The target is D-3-phosphoglycerate dehydrogenase from Rhabditina.

Target sequence: MNVSAQVFGRTLAVLGLGRIGSEVAARLQAFGMRVIGYDPMITKEQAAAKNIELLSLDEIWPQADFITVHVPLIPATENLINAKTLAKCKKGVKIINVARGGIVNEQDLVDALNSGQAGGAAFDVFVEEPPKYRGLVEHPKAICTPHLGASTIDAQLRVATEIAENIVQLNNGNLLGVLNAKQVL

Starting minibinder: RSEFQELLDELVEEMFEMAEEVEEEERRYRRNGGDEESYRRLIRKLEEFKIFIKAAREIFLLLALLR

Folding the sequences together gives this model.
């Protein structure tokens, strides 16, 4: 499968355009993705300066091939991705959460993966860590990695080395660092 | 060599370059006796590296999802 063909020209929706969300947007634009965004705290001019079309959530759901969340976990964003919002998405949408557990309803996402409404999911965060709910972490359409904190210089260097090694091994067909590699291979 | 593979190589290379920059700023901080200006530069570089690490992890996850 040619990964570049699967991302080039596809639409990535970035929910939350803070420092991390903006960095993700810039990097994936370099891979040829079209980026649309949602952030109530920035202007369309600020987003356009980064080549991001700022949209409402209702405009985002039907356009996105991939949705990545980078919003804080607050009452307004708890369960932001749920059965109702997933139903508004393109069939086969892929959901990525490396921000906070709880922004995506885990049971609703599993139900959408089972029905085909969601085509895949990638998670580094969960409602509980380690996760008690096993439906997502054991799902064959979900890629899950452990959430590792990096509070010291040495810890950050180790995490960076691990990510680089994981990328290299992925090109060799190995899912190094993936919790559910057995289920998804 | 595809353009996609070149972008991946650049990402990995940038990761190691930023790691070296963090290490250099740490050495400068120690050499300067831990002064406030050196401390602020080190903390800024560490924050930049943390942001990059999170973006790189997301790119890995997306690639793993699409394999």
């Amino acid at each position: 499968m040619n990964v570049s063909a699967q991302v080039f020209g596809r639409t990535l929706a970035v929910l939350g355009l803070g420092r991390i969300g903006s960095e993700v947007a810039a990097r994936l634009q370099a891979f040829g993705m079209r980026v649309i965004g949602y952030d109530p705290m920035i202007t369309k001019e600020q987003a356009a300066a980064k080549n991001i079309e700022l949209l409402s959530l209702d405009e985002i759901w039907p356009q996105a091939d991939f949705i990545t969340v980078h919003v804080p976990l607050i009452p307004a964003t708890e369960n932001l991705i749920n059965a109702k919002t997933l139903a508004k998405c393109k069939k086969g949408v892929k959901i990525i959460n490396v921000a906070r557990g709880g922004i995506v309803n885990e049971q609703d996402l599993v139900d959408a993966l089972n029905s085909g409404q969601a085509g895949g999911a990638a998670f580094d965060v969960f409602v509980e860590e380690p996760p008690k709910y096993r439906g997502l972490v054991e799902h064959p359409k979900a890629i899950c990695t452990p959430h590792l904190g990096a509070s010291t210089i040495d810890a950050q260097l180790r995490v960076a080395t691990e990510i680089a090694e994981n990328i290299v091994q992925l090109n060799n067909g190995n899912l190094l660092g993936v919790l559910n590699a057995k289920q998804v291979l | 060599r595809s353009e996609f593979q070149e972008l991946l190589d650049e990402l990995v290379e940038e990761m190691f370059e930023m790691a070296e920059e963090v290490e250099e700023e740490e050495r400068r901080y120690r050499r300067n006796g831990g002064d406030e200006e050196s401390y602020r530069r080190l903390i800024r570089k560490l924050e930049e590296f943390k942001i990059f690490i999170k973006a790189a992890r997301e790119i890995f996850l997306l690639l793993a999802l699409l394999r």

Every structure here is a model, and every binding outcome is predicted from those models rather than measured.

The first candidate, Glu3Phe + Lys54Arg + Arg57Gln + Phe60Tyr, ranks higher than the start and becomes the best design so far. On the binder's second helix, Arg54 takes over the salt bridge to target Asp124 from position 57 and hydrogen-bonds to the backbone of target Val98. Gln57 now hydrogen-bonds to target Asp124 and Thr145. Binder Tyr60 keeps most of the old ring's packing, while Phe3 only grazes the target. The richer polar network plausibly helps, though no mutation is tested alone.

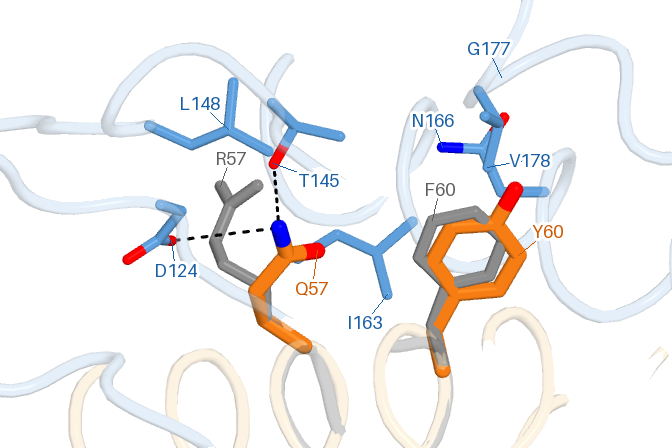
Phe60Tyr and Arg57Gln near target Asp124, Thr145 and Asn166, with old side chains gray, new ones orange and target residues blue. Here and below, any dashes link polar atoms that lie close in one sampled model; the text goes by what most predictions agree on, which may be fewer bonds.

With Leu46Ile + Phe49Glu + Glu58Asp + Leu66Tyr, predicted binding is reduced. Binder Glu49 hardly reaches target Gln156, Leu157 and Ala160, which the phenylalanine covered. The shorter Asp58 keeps its hydrogen bonds to target Thr68 and His70 but loses Ile96, and Tyr66 gives up a backbone hydrogen bond to target Gln6. Any of these could contribute, and the set is dropped.

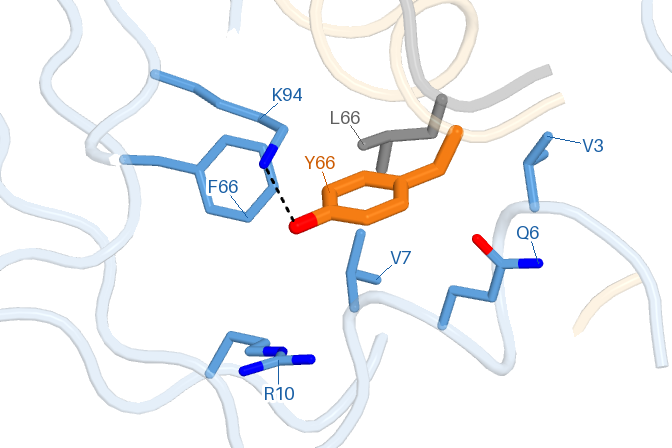
Leu66Tyr beside target Gln6, Val7, Phe66 and Lys94.

Arg1Ser + Met15Phe + Glu23Ile + Gln57Ile also ranks lower. Binder Ile57 packs against target Asp124 but cannot replace glutamine's hydrogen bonds, and covering a carboxylate with hydrocarbon is usually costly. On the binder's first helix, Phe15 loses target Ile163, while positions 1 and 23 show no change in contacts.

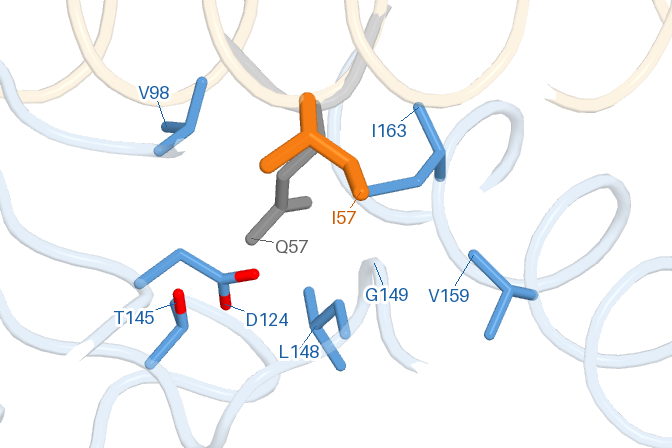
Gln57Ile among target Asp124, Thr145, Leu148 and Ile163.

Leu8Val + Ile51Lys is far less likely to bind, by the model. No reliable bound arrangement emerges, so only the old contacts offer clues. Binder Leu8 lay against target Phe31, Ile167 and Asn171, and Ile51 against target Arg19, Ile20 and Glu23. Valine may be too short, or lysine may sit badly near the arginine.

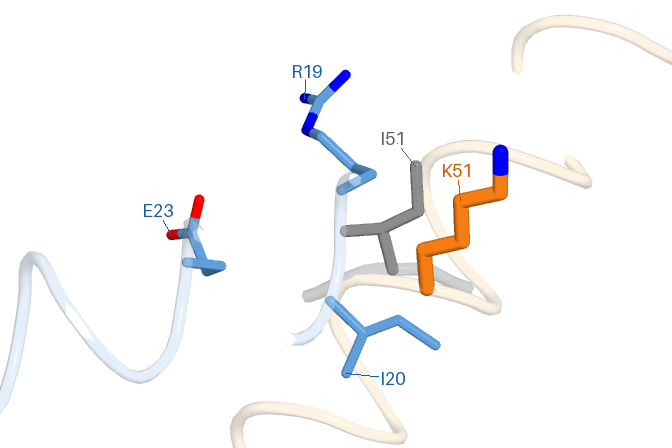
Ile51Lys with target Arg19, Ile20 and Glu23.

Phe4Val + Leu7Lys + Ile53Thr is computed to be favorable, and all three are carried forward. Binder Val4 and Lys7 still touch target Phe31, so large hydrophobic groups seem unnecessary at these positions. Thr53 adds a hydrogen bond to target Gln156 while keeping Ala160. Elsewhere, binder Phe3 settles against target Phe31 and binder Gln5 hydrogen-bonds to target Asn171, so some of the gain may be indirect.

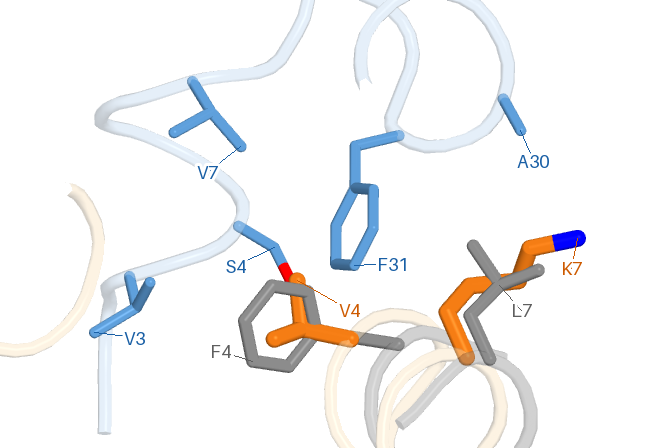
Phe4Val and Leu7Lys near target Ser4, Ala30 and Phe31.

Gln5Glu + Leu66Asn + Arg67Gln ranks below the best design so far. At the binder's C-terminus, Asn66 gains a hydrogen bond to target Lys94 but loses Gln6, and Gln67 retains only target Leu170 and Leu175 from arginine's wider footprint. Glu5 forfeits a hydrogen bond to the backbone of target Asn171. The new polar contact apparently cannot cover these losses.

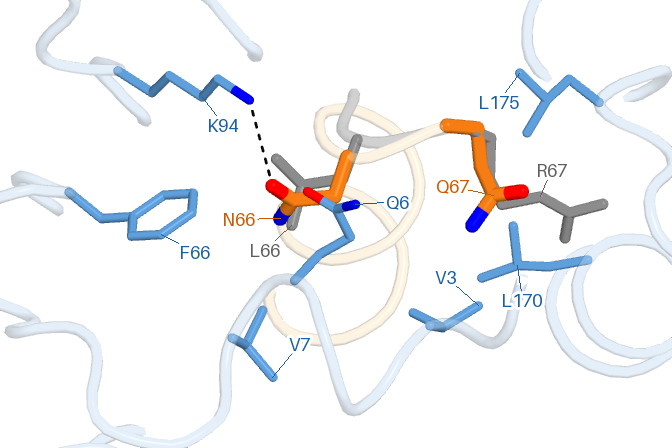
Arg67Gln and Leu66Asn near target Gln6, Phe66, Lys94, Leu170 and Leu175.

Predicted binding falls sharply with Val4Glu + Gln5Arg + Phe16Ser + Glu58Lys. Binder Glu58 hydrogen-bonded to target Thr68 and His70. Lysine abandons both and pairs with target Asp124, while binder Arg54 loses its own salt bridge there, suggesting the two positive charges compete. Binder Glu4 also leaves target Phe31 and Ser16 leaves target Ala164, so the charge reversal may not be the whole story.

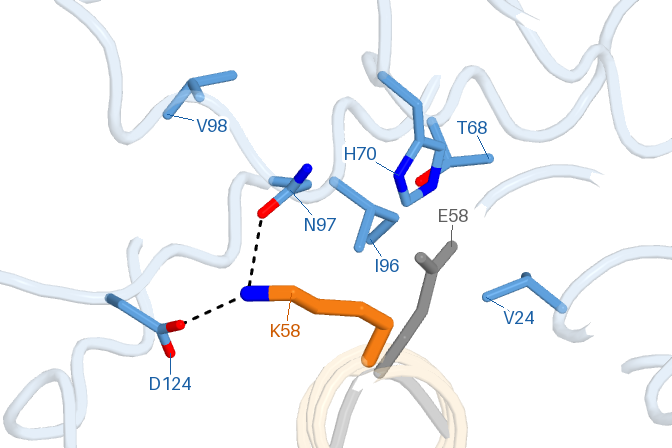
Glu58Lys among target Thr68, His70, Asn97 and Asp124.

Met15Leu + Arg54Val is computed to be unfavorable. Binder Val54 still touches target Ile20, but has no way to bond with Asp124 or the Val98 backbone. Leu15 shifts from target Ala160 and Ile163 to Ala164. Either the lost polar anchor or the altered packing could explain the drop.

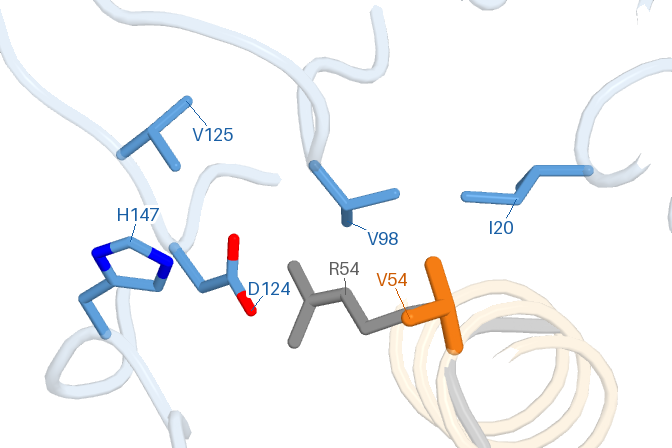
Arg54Val with target Ile20, Val98 and Asp124.

The candidate Met15Phe + Val22Ile ranks lower as well. Binder position 22 only brushes target Ile153 with either side chain. Phe15 touches target Ala160 and Ala164 but again misses Ile163, and binder Gln5 lets go of target Asn171. Flexible, unbranched methionine seems to fit this helical surface better than leucine or a ring.

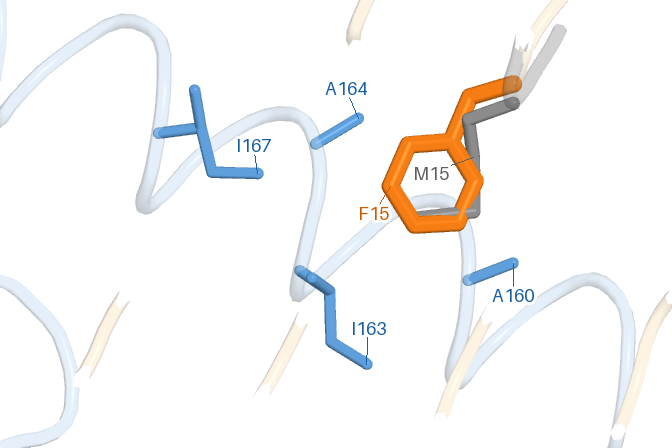
Met15Phe against target Ala160, Ile163 and Ala164.

Leu63Val + Arg67Met improves predicted binding, making it the best design so far. Binder position 63 trades target Phe31 for Val3 and Leu170. Met67 loses arginine's backbone hydrogen bond and some of its packing, but stays on target Leu170, Gly173 and Leu175, a nonpolar patch that may suit an uncharged chain. Binder Val4 also gains a backbone hydrogen bond to target Ser4.

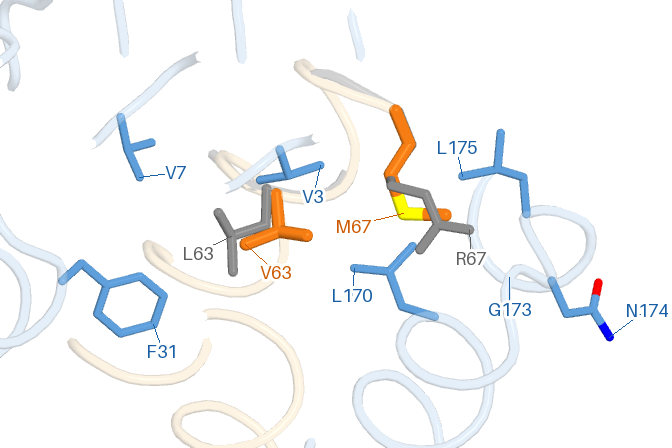
Arg67Met and Leu63Val near target Val3, Phe31, Leu170 and Leu175.

Leu46Trp + Arg54His + Leu65Glu + Met67Tyr is less likely to bind, by the model. Binder Trp46 spreads onto target Ser151 and Thr152, Tyr67 hydrogen-bonds to the backbone of target Leu170, and Glu65 forms a salt bridge with target Lys94. However, Glu65 loses target Ala121 and Ala122, and His54 lacks the salt bridge to target Asp124. The new contacts appear to be worth less than those they replace.

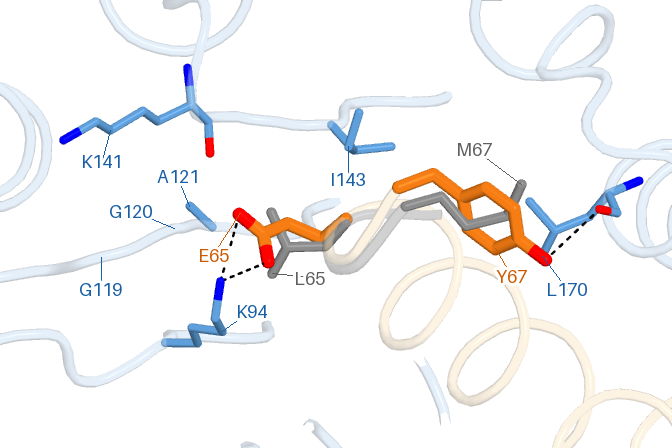
Leu65Glu and Met67Tyr with target Lys94, Ala121, Ile143 and Leu170.

Phe49Leu + Tyr60Val + Leu65Ala + Met67Gln ranks far lower. Binder Val60 no longer reaches target Asn166 or Val178, Ala65 keeps only target Ile143, and Gln67 only target Leu175. Leu49 also loses target Leu157. Thinning so much hydrophobic packing at once probably leaves the second helix poorly seated.

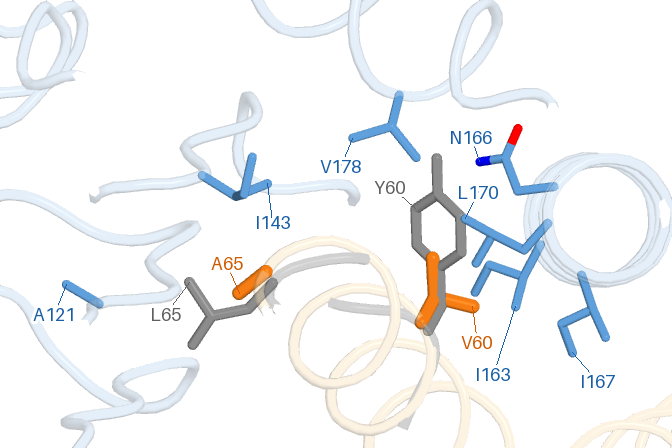
Tyr60Val and Leu65Ala near target Ala121, Ile143, Asn166 and Val178.

For Ile43Met + Phe49Leu, predicted binding is improved, and both mutations are kept. Binder Met43 reaches target Ile153, where isoleucine made no lasting contact. Leu49 holds target Gln156 and Ala160, and binder Val22 picks up the Leu157 contact it leaves. Leucine is therefore tolerated at 49, which points to the other mutations as the previous candidate's main problem.

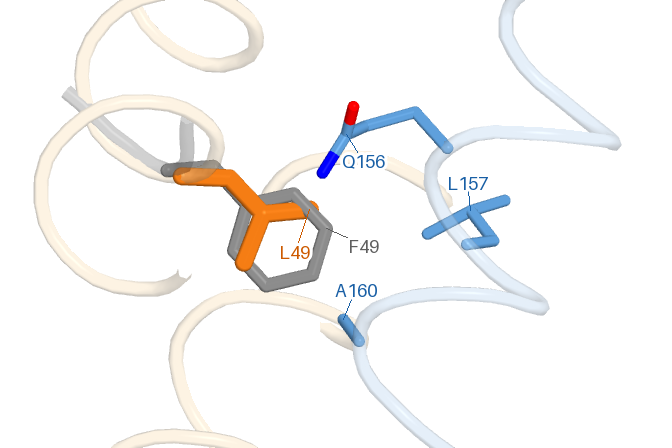
Phe49Leu beside target Gln156, Leu157 and Ala160.

Leu42Gln + Glu48Ala leaves predicted binding essentially unchanged and is not adopted. Binder Gln42 lies against target Ile153 as leucine did, and Ala48 sheds only a glancing contact with target Arg19. Both positions look forgiving.

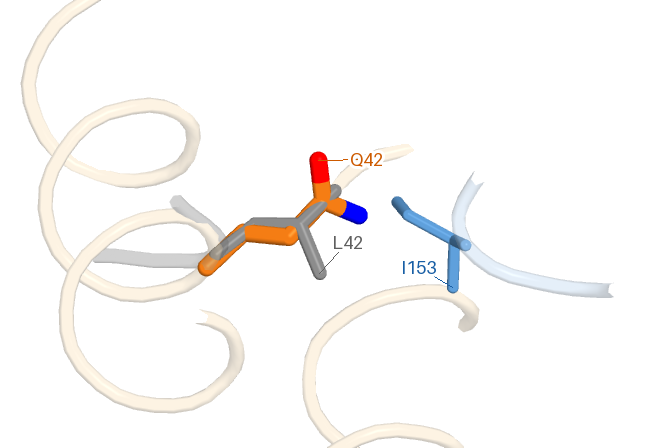
Leu42Gln next to target Ile153.

Ala55Asn + Met67Trp ranks about level with the best design so far, which stays in place. Binder Asn55 adds hydrogen bonds to the backbone of target Ile20 and Val24, and Trp67 adds target Val3 to methionine's contacts. The contacts alone do not explain the lack of gain, though burying an amide may cost as much as its bonds return.

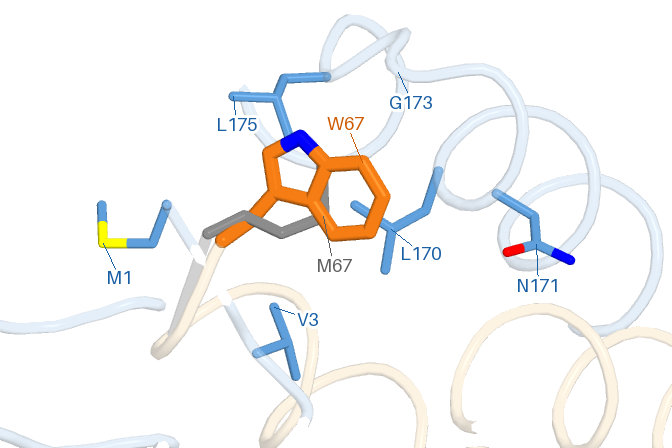
Met67Trp among target Val3, Leu170, Gly173 and Leu175.

Val22Tyr + Tyr60Gln is computed to be unfavorable. Binder Tyr22 touches target Leu157 just as valine did. Gln60 stays on target Asn166, Ile167 and Leu170 but loses Val178, and binder Gln57 loses its hydrogen bond to target Thr145. Together with the valine result, this suggests that position 60 benefits from a broad aromatic ring.

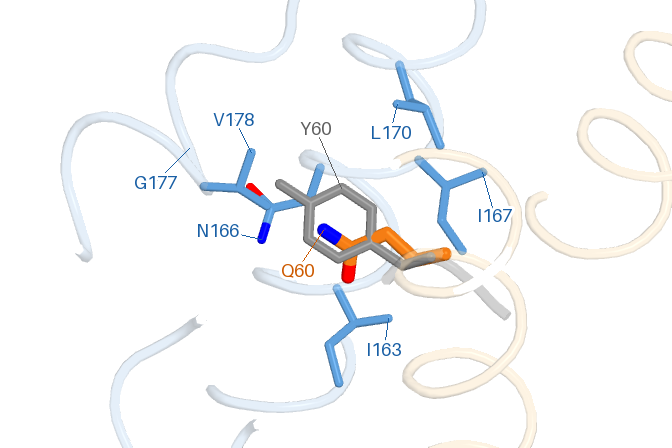
Tyr60Gln with target Asn166, Ile167, Leu170 and Val178.

The overall best is the candidate that introduced Ile43Met + Phe49Leu, and it ranks far higher than the start. It also carries Glu3Phe, Phe4Val, Leu7Lys, Ile53Thr, Lys54Arg, Arg57Gln, Phe60Tyr, Leu63Val and Arg67Met.

Final sequence: RSFVQEKLDELVEEMFEMAEEVEEEERRYRRNGGDEESYRRLMRKLEELKIFTRAAQEIYLLVALLM

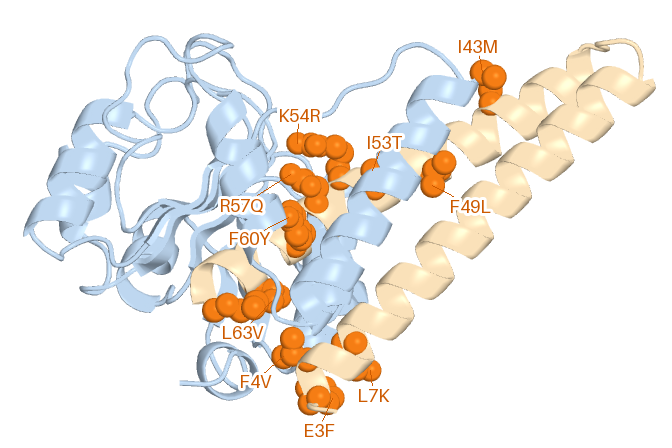
The whole final complex, with the target pale blue, the binder pale orange and side chains that differ from the start as orange spheres.

Since every candidate changes several residues, preferences at single positions remain inferences. The predictions favor a second helix with a polar center: binder Arg54 and Gln57 engaging target Asp124, the Val98 backbone and Thr145, and Glu58 reaching target Thr68 and His70.

Around that center they favor hydrophobic packing. That means an aromatic ring at binder 60 against target Ile167, Leu170 and Val178, leucines at 65 and 66 against the target strands carrying Phe66, Lys94 and Ile143, and methionine or tryptophan at 67 by target Leu175. Binder Met15 suits target Ala160 and Ile163, Met43 and Leu49 cover target Ile153 and Ala160, and Leu8 and Ile51 are best left in place.

The modeled complexes argue against a positive charge at binder 58, against removing the polar bonds at 54 or 57, and against small or polar replacements at 60, 65 and 66. Extra hydrogen bonds or bulk do not by themselves improve predicted binding.